# Substitutions in a helical minibinder against a Desulfovibrio phage tail assembly chaperone

A surface that mixes oily side chains with exposed backbone and charged groups poses a chemical problem: a binder has to cover the nonpolar parts while compensating any polar group it cuts off from water. The site considered here, on the phage tail assembly chaperone protein (E, or 41 or 14) from Desulfovibrio, was such a surface. Every statement about binding below rests on computed structures and predicted interface quality, and none was tested by experiment.

The target sequence, possibly a single domain of the protein: MPITVDGKFMFGLERDGVFHKDFTLRVPTLEEMENALEEAGPDASLARIARYKWAQCMTRLGSIPAEKINADLLADLPAYDYGALESAEADLLKKLASASAAPSTPSA

The starting design, a minibinder of 86 residues: SREEVAELRDQLRMAQEQRGQAREKIRELKEALRIVRAMPPGRIVRRVRRQLEEALEFHQALLIELTALIPVLKQALREAEERVAQ

This is the structural model for those sequences.
Amino acid sequence: MPITVDGKFMFGLERDGVFHKDFTLRVPTLEEMENALEEAGPDASLARIARYKWAQCMTRLGSIPAEKINADLLADLPAYDYGALESAEADLLKKLASASAAPSTPSA
Amino acid sequence: SREEVAELRDQLRMAQEQRGQAREKIRELKEALRIVRAMPPGRIVRRVRRQLEEALEFHQALLIELTALIPVLKQALREAEERVAQ
Repeated sequence: MPITVDGKFMFGLERDGVFHKDFTLRVPTLEEMENALEEAGPDASLARIARYKWAQCMTRLGSIPAEKINADLLADLPAYDYGALESAEADLLKKLASASAAPSTPSA
Repeated sequence: SREEVAELRDQLRMAQEQRGQAREKIRELKEALRIVRAMPPGRIVRRVRRQLEEALEFHQALLIELTALIPVLKQALREAEERVAQ
């Protein structure tokens, strides 16, 4: 099972009068980072690159169908919610590091 | 409504947390810039410096917006609480 974290936007992404606030991120693959760099374009800001990366590894955003979650959708996110994605990514990396470092022995 | 009050409290809490995290990110970016600015000049170093400067500028703008948002949320919360109390 992939390592994931759940996060929550302060305001969320609006579609048809509904604000979608709850999201899930998984660890992006190397290929997804490569895709984000290509799709964001030359000289793209780190924030733009991050948006393309997050769009590929966001597996849930409220009730939005997963296949509609892409970078153009996330471009409509209120700017105030950018930090929620950074926070979730930090939590995800901590979770990944812990999982990678953990011994296989079950704890009781 | 009570639901509105709960949501505004949650939004205020999250805004305060995100303001703190933006301050932390800004501190980290400034330290990274200090290190990069002390390196010998070169094409790769200039590109890294530019990227860090852009990220710093972005987070400084975010911090300004979050700082302005917090009193707005506090006032909205006070008004919502007064409506529930009536």

In the starting model, binder helix 1 ran past the target loop from Lys8 to Phe11 and reached Gly83 and Ser87 on a target helix. Binder helix 2 met target Tyr80, Tyr82 and Glu86, along with a patch around target Leu46. Each variant was made from, and compared with, the best design up to that point, called the parent.

## p.Gln18Trp

Predicted affinity rose when p.Gln18Trp placed a tryptophan in binder helix 1. The glutamine had rested against target Gly83 and hydrogen-bonded to target Ser87. The tryptophan gave up that bond but spanned target Phe9, Met10, Gly83 and Ala84, joining the loop to the helix. Glycine and alanine leave room on a helix surface, and a broad indole ring probably covered that space better than a narrow amide.

Nearby, binder Gln21 moved its hydrogen bond from target Ser87 to the backbone of Gly83, binder Met14 gained contact with target Lys8, and binder Ala15 eased away from target Met10. This variant became the parent.

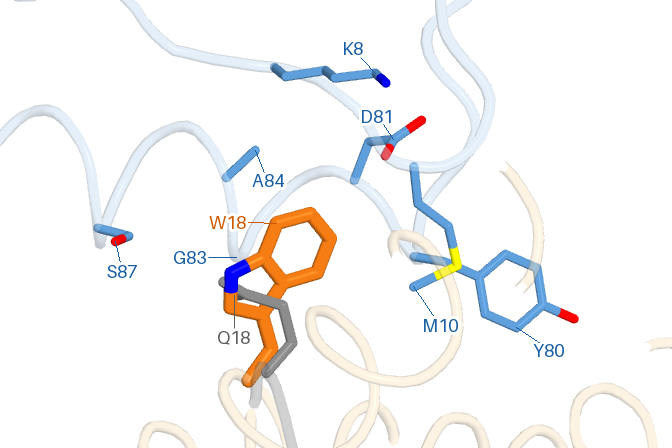
Close-up of p.Gln18Trp, with the old side chain in gray, the new one in orange and target residues, including Met10, Gly83 and Ala84, in blue. Throughout, dashed lines are the polar contacts of just the one model drawn; only those that persist from model to model count as bonds in the text.

## p.Glu7Leu

The helix 1 substitution p.Glu7Leu left predicted affinity about where it was. Binder Glu7 had formed salt bridges with target Lys8 and Lys21, whereas leucine only grazed Lys21. Salt bridges near solvent often contribute little, because water solvates the separated charges well, and that may have applied here. The parent kept its glutamate.

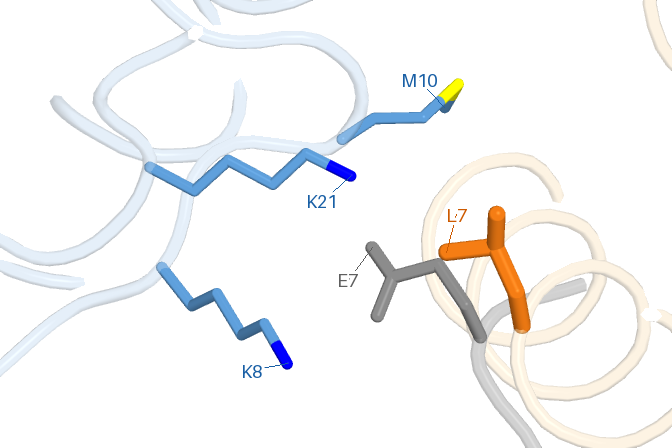
The p.Glu7Leu substitution beside target Lys8, Met10 and Lys21.

## p.Arg13Glu, p.Glu17Asp and p.Gln21Arg

Combining p.Arg13Glu, p.Glu17Asp and p.Gln21Arg in helix 1 gave a poorer predicted binder. Binder position 13 had no lasting target contact with either side chain, and position 17 only brushed target Ser87 before and after. At binder position 21, arginine stayed against target Ser87 but lacked the glutamine's hydrogen bond to the Gly83 backbone. That loss was a plausible cause, although this variant alone could not separate the substitutions. None was retained.

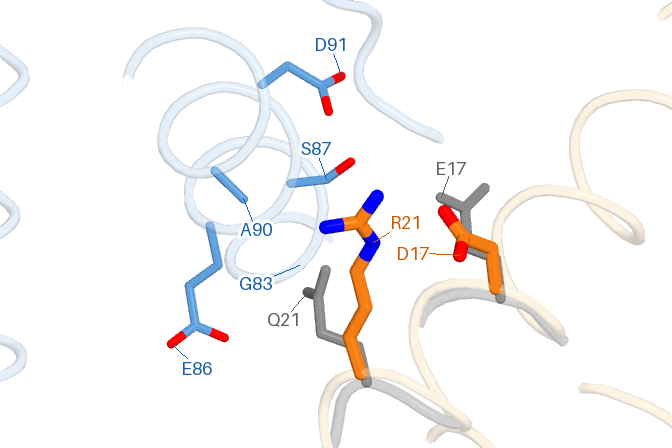
The p.Gln21Arg and p.Glu17Asp substitutions near target Gly83, Glu86, Ser87 and Asp91.

## p.Gln21Arg

On its own, p.Gln21Arg also made predicted affinity fall. The arginine hydrogen-bonded to target Ser87 and formed a salt bridge with target Asp91, but it lost the bond to the target Gly83 backbone and brought its positive charge close to target Lys94. The new polar contacts apparently did not repay those costs. This substitution could therefore have accounted for the preceding result, and binder Gln21 stayed.

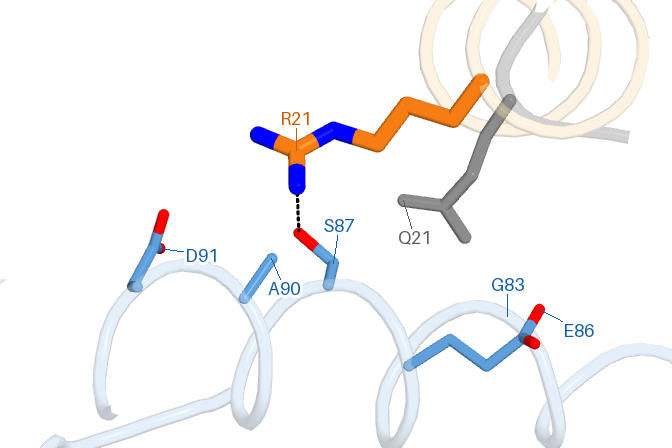
The p.Gln21Arg substitution with target Gly83, Ser87, Ala90 and Asp91.

## p.Glu7Asp

Shortening a helix 1 side chain through p.Glu7Asp made no appreciable difference to predicted binding. Aspartate preserved the negative charge but lost the salt bridges to target Lys8 and Lys21, keeping only a marginal contact with the latter. Together with the leucine variant, this suggested that the bridges from binder position 7 were dispensable. The parent was unchanged.

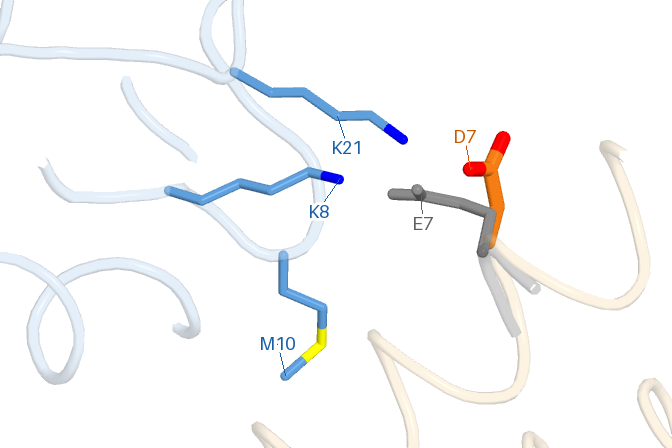
The p.Glu7Asp substitution near target Lys8, Met10 and Lys21.

## p.Met14Lys

The variant carrying p.Met14Lys in helix 1 was expected to be a weaker binder. Like methionine, the lysine lay against target Lys8 and Met10. However, binder Asp10 lost its salt bridge to target Lys8, and binder Gln21 stopped packing against target Ser87. Lysine's hydrocarbon stem can mimic methionine, but its charged tip was probably unwelcome beside a target lysine and a nonpolar side chain. Methionine was kept.

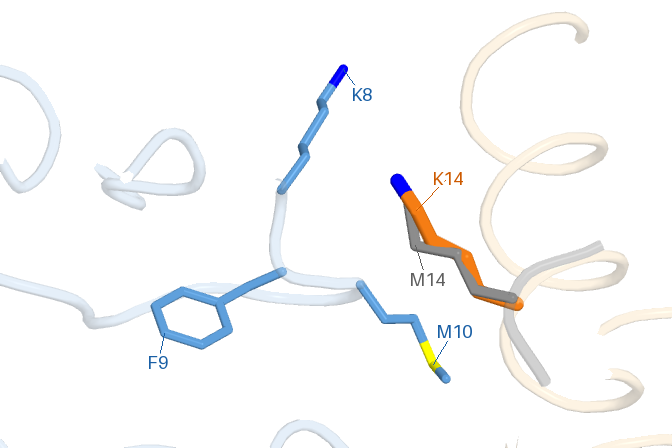
The p.Met14Lys substitution against target Lys8, Phe9 and Met10.

## p.Gln11Phe, p.Trp18Asn and p.Gln51Phe

Predicted affinity fell sharply with p.Gln11Phe and p.Trp18Asn in helix 1 and p.Gln51Phe in helix 2. In the parent, binder Gln11 had hydrogen-bonded to the backbone of target Met10, binder Trp18 had bridged the target loop and helix, and binder Gln51 had skimmed target Leu46. The variant could not be placed reliably on the target, so its contacts were unknown. Removing both a backbone-binding amide and the large ring was plausibly costly, but no single substitution could be blamed. All were discarded.

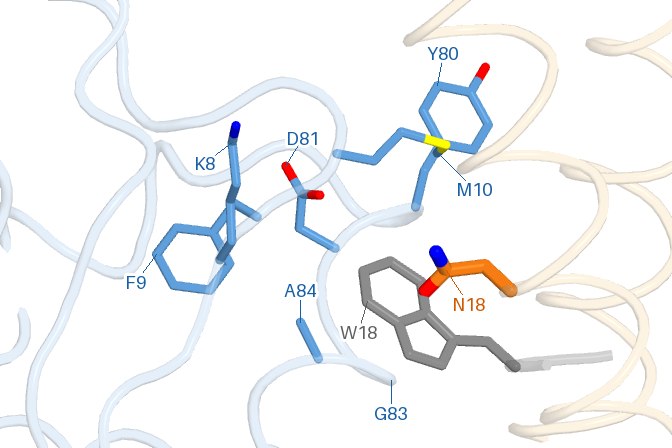
The p.Trp18Asn substitution with target Phe9, Met10, Gly83 and Ala84.

## p.Glu17Lys

Reversing a charge in helix 1 with p.Glu17Lys yielded a predicted binder on a par with the parent. Glutamate had scarcely reached target Ser87, while lysine formed a hydrogen bond to it. A bond made by a flexible side chain at the rim of an interface may gain little over bonding to water. The substitution was not carried forward.

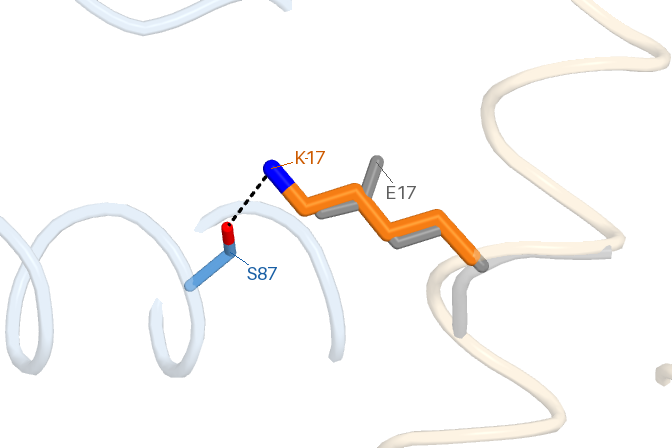
The p.Glu17Lys substitution next to target Ser87.

## p.Ala15Val

A poorer predicted binder resulted from p.Ala15Val in helix 1. Valine packed against target Met10, which alanine had only lightly touched. Meanwhile, binder Met14 lost its contact with target Lys8, and binder Gln21 gained a hydrogen bond to target Ser87. These contacts did not clearly explain the decline. Valine's branched side chain suits helices less well than alanine and might also have crowded its neighbours. The parent retained alanine.

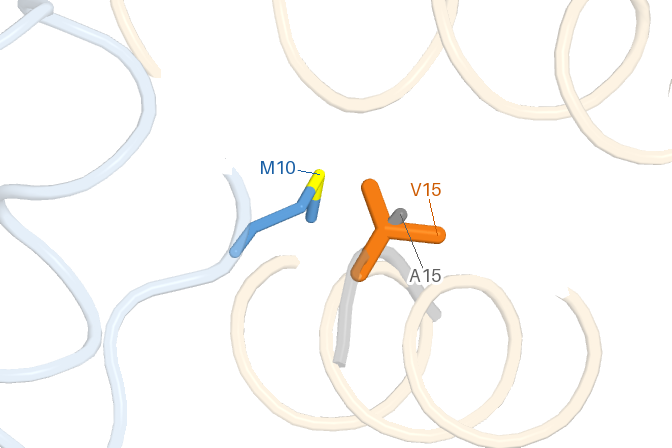
The p.Ala15Val substitution facing target Met10.

## p.His59Lys

In helix 2, p.His59Lys lowered predicted affinity. The histidine's hydrogen bond to target Glu86 became a salt bridge, but binder Gln21 lost both its bond to the target Gly83 backbone and its packing against target Ser87. Pairing opposite charges may have been worth less than the neighbouring arrangement it disturbed, and the variant was set aside.

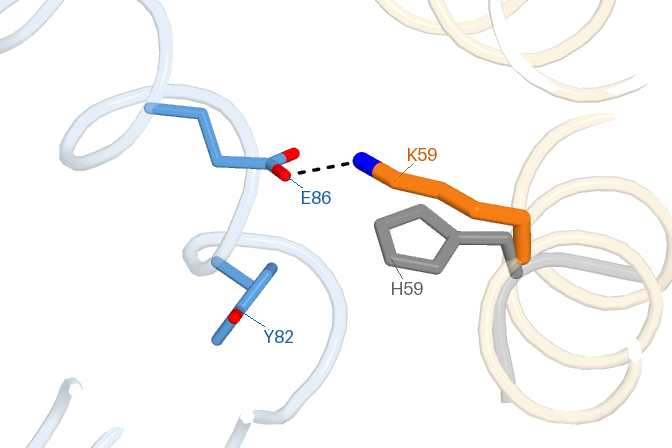
The p.His59Lys substitution with target Tyr82 and Glu86.

## p.His59Phe

With p.His59Phe at the same position, the design was again expected to be a weaker binder. Phenylalanine lay against target Tyr82 and Glu86 but could not hydrogen-bond to the carboxylate. Binder Gln21 lost the same contacts as in the lysine variant, this time bonding to target Ser87 instead. Since neither a charge nor a nonpolar ring replaced it successfully, histidine seemed to offer a compact polar shape that satisfied target Glu86 without displacing binder Gln21. It remained in the parent.

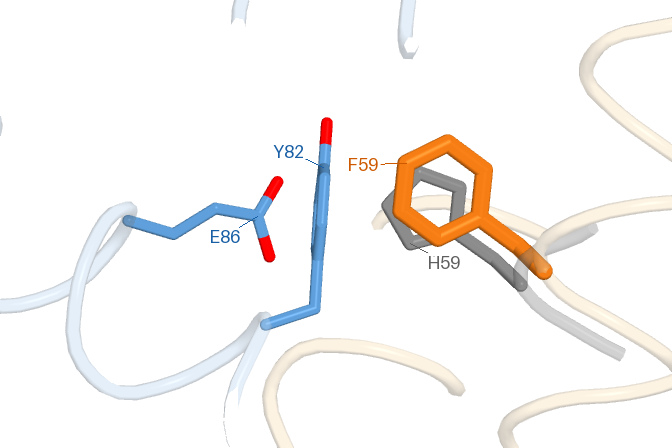
The p.His59Phe substitution beside target Tyr82 and Glu86.

## p.Glu7Tyr, p.Met14Tyr and p.Leu73Ile

A far poorer predicted binder came from p.Glu7Tyr and p.Met14Tyr in helix 1 together with p.Leu73Ile in helix 2. In the parent, binder Glu7 had paired with target Lys8 and Lys21, binder Met14 had rested on target Lys8 and Met10, and binder Leu73 had made glancing contact with target Met10. No trustworthy model of the new complex emerged. The earlier sensitivity of binder position 14 made the bulky tyrosine there a suspect, but its effect was not isolated. None of the substitutions was kept.

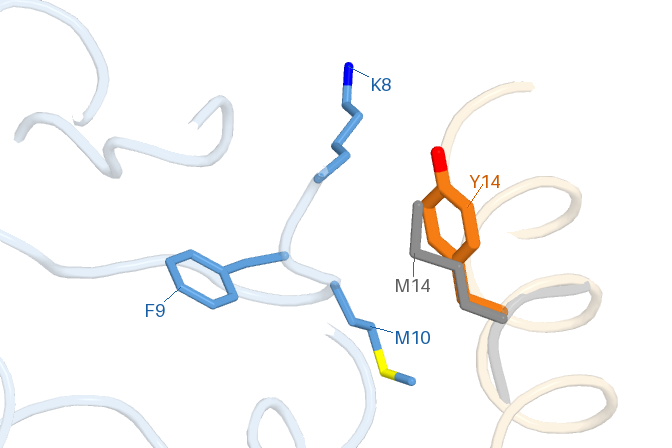
The p.Met14Tyr substitution with target Lys8, Phe9 and Met10.

## p.Leu66Tyr

The helix 2 substitution p.Leu66Tyr produced a better predicted binder. Leucine had hardly reached target Met10 and Tyr80. Tyrosine packed against target Tyr80 and hydrogen-bonded to the backbone of target Tyr80 and Gly83. Its ring probably filled space that leucine had left open, while its hydroxyl supplied a partner for exposed backbone, a useful combination on a mixed surface. This variant, carrying binder Trp18 and Tyr66, became the parent.

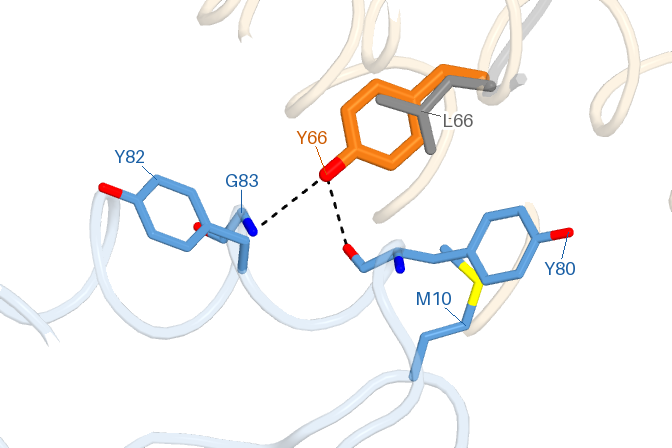
The p.Leu66Tyr substitution among target Met10, Tyr80, Tyr82 and Gly83.

## p.Val48Thr

Predicted affinity held steady after p.Val48Thr in helix 2. Neither valine nor the similarly shaped threonine made persistent contact with the target, so exchanging a methyl group for a hydroxyl presumably mattered little to the interface. Valine stayed.

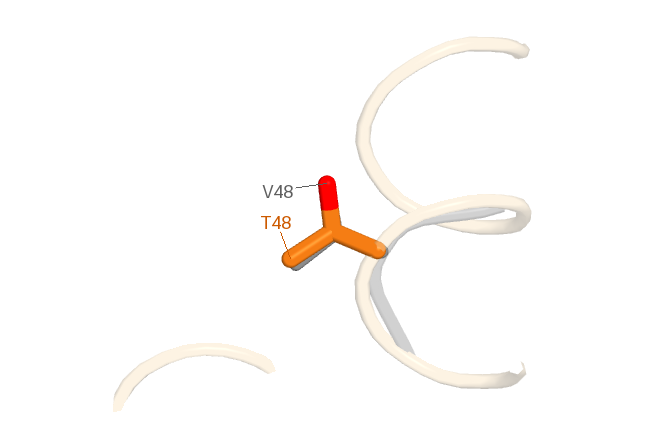
The p.Val48Thr substitution, with no target residue close enough to be drawn.

## p.Leu29Tyr, p.Phe58His and p.Glu65Ala

The variant combining p.Leu29Tyr in helix 1 with p.Phe58His and p.Glu65Ala in helix 2 was expected to be a stronger binder. Binder Tyr29 just reached target Leu46, where leucine had made no consistent target contact. Binder His58 kept the phenylalanine's contact with target Tyr82 but lost that with target Ala47. Binder Ala65 sat against target Tyr80, as the glutamate had. Elsewhere, binder Gln51 gained a hydrogen bond to the backbone of target Ala44.

Removing a charge beside an aromatic ring might have helped, as might the new backbone bond, but the gain could be assigned only to the set. All three substitutions passed into the new parent.

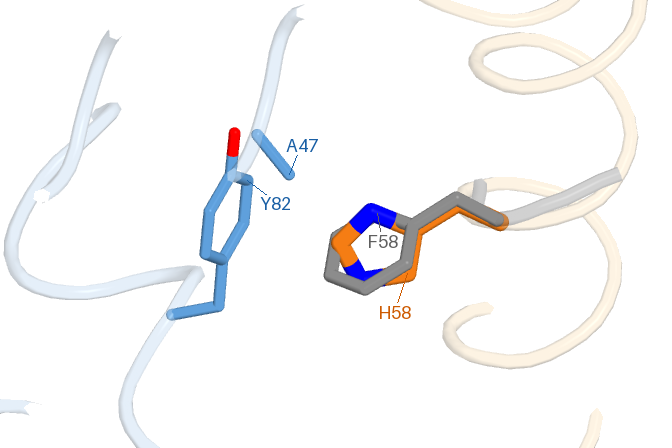
The p.Phe58His substitution near target Ala47 and Tyr82.

## p.Gln51Tyr

Predicted affinity dropped with p.Gln51Tyr in helix 2. Tyrosine still lay against target Leu46, but the glutamine's hydrogen bond to the backbone of target Ala44 was gone. The larger ring found no new partner, so the lost bond was the likeliest explanation. Glutamine was retained.

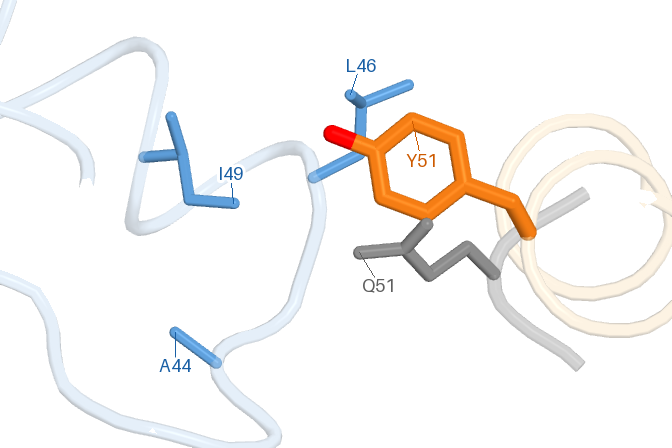
The p.Gln51Tyr substitution with target Ala44, Leu46 and Ile49.

## p.Met14Gln

Introducing p.Met14Gln into helix 1 made the design a poorer predicted binder. Methionine had packed along target Lys8, Phe9 and Met10, whereas glutamine hydrogen-bonded to the Lys8 backbone. Binder Asp10 lost its salt bridge to target Lys8, binder Gln11 its bond to the target Met10 backbone, and binder Glu7 its packing against target Lys21.

New contacts from binder Trp18, Arg47 and Leu73 to target Asp81, Asp43 and Met10, respectively, evidently did not compensate. As with lysine, a polar end seemed a poor replacement for methionine's nonpolar surface, and the substitution was dropped.

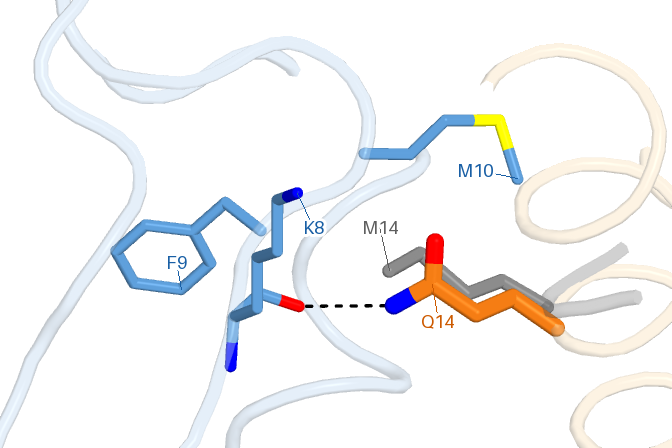
The p.Met14Gln substitution against target Lys8, Phe9 and Met10.

## The final design

The best design carried p.Gln18Trp, p.Leu29Tyr, p.Phe58His, p.Glu65Ala and p.Leu66Tyr. It was a far better predicted binder than the starting design, and its interface was modelled with confidence.

Its sequence: SREEVAELRDQLRMAQEWRGQAREKIREYKEALRIVRAMPPGRIVRRVRRQLEEALEHHQALLIAYTALIPVLKQALREAEERVAQ

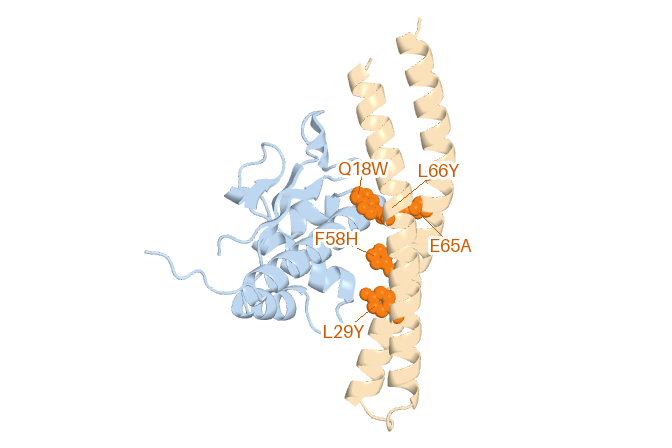
The whole final complex, with the target in pale blue, the binder in pale orange and the side chains that differ from the start as orange spheres.

## What this target wanted from a binder

The predictions favored large aromatic side chains where the target's Met10 loop met its helix from Tyr80 to Ala84: tryptophan at binder position 18 to span the two, and tyrosine at 66 to combine packing with backbone hydrogen bonds. Beside the loop, they preferred flexible, nonpolar methionine at binder position 14 and small alanine at 15. Binder Leu62 and Leu69 added nonpolar packing but were never varied, and binder Tyr29, His58 and Ala65 were supported only as a group.

Around this core, the predictions favored well-placed hydrogen bonds, with glutamines at binder positions 21 and 51 reaching target backbone and histidine at 59 meeting target Glu86. Binder Gln11 also bonded to backbone, though it was never changed alone. Binder positions 7, 17 and 48 tolerated the single substitutions tried.

The choices to avoid, by these predictions, were lysine or glutamine at binder position 14, valine at 15, arginine at 21, tyrosine at 51, and lysine or phenylalanine at 59. A new salt bridge did not make up for disturbing a hydrogen bond to the target's backbone.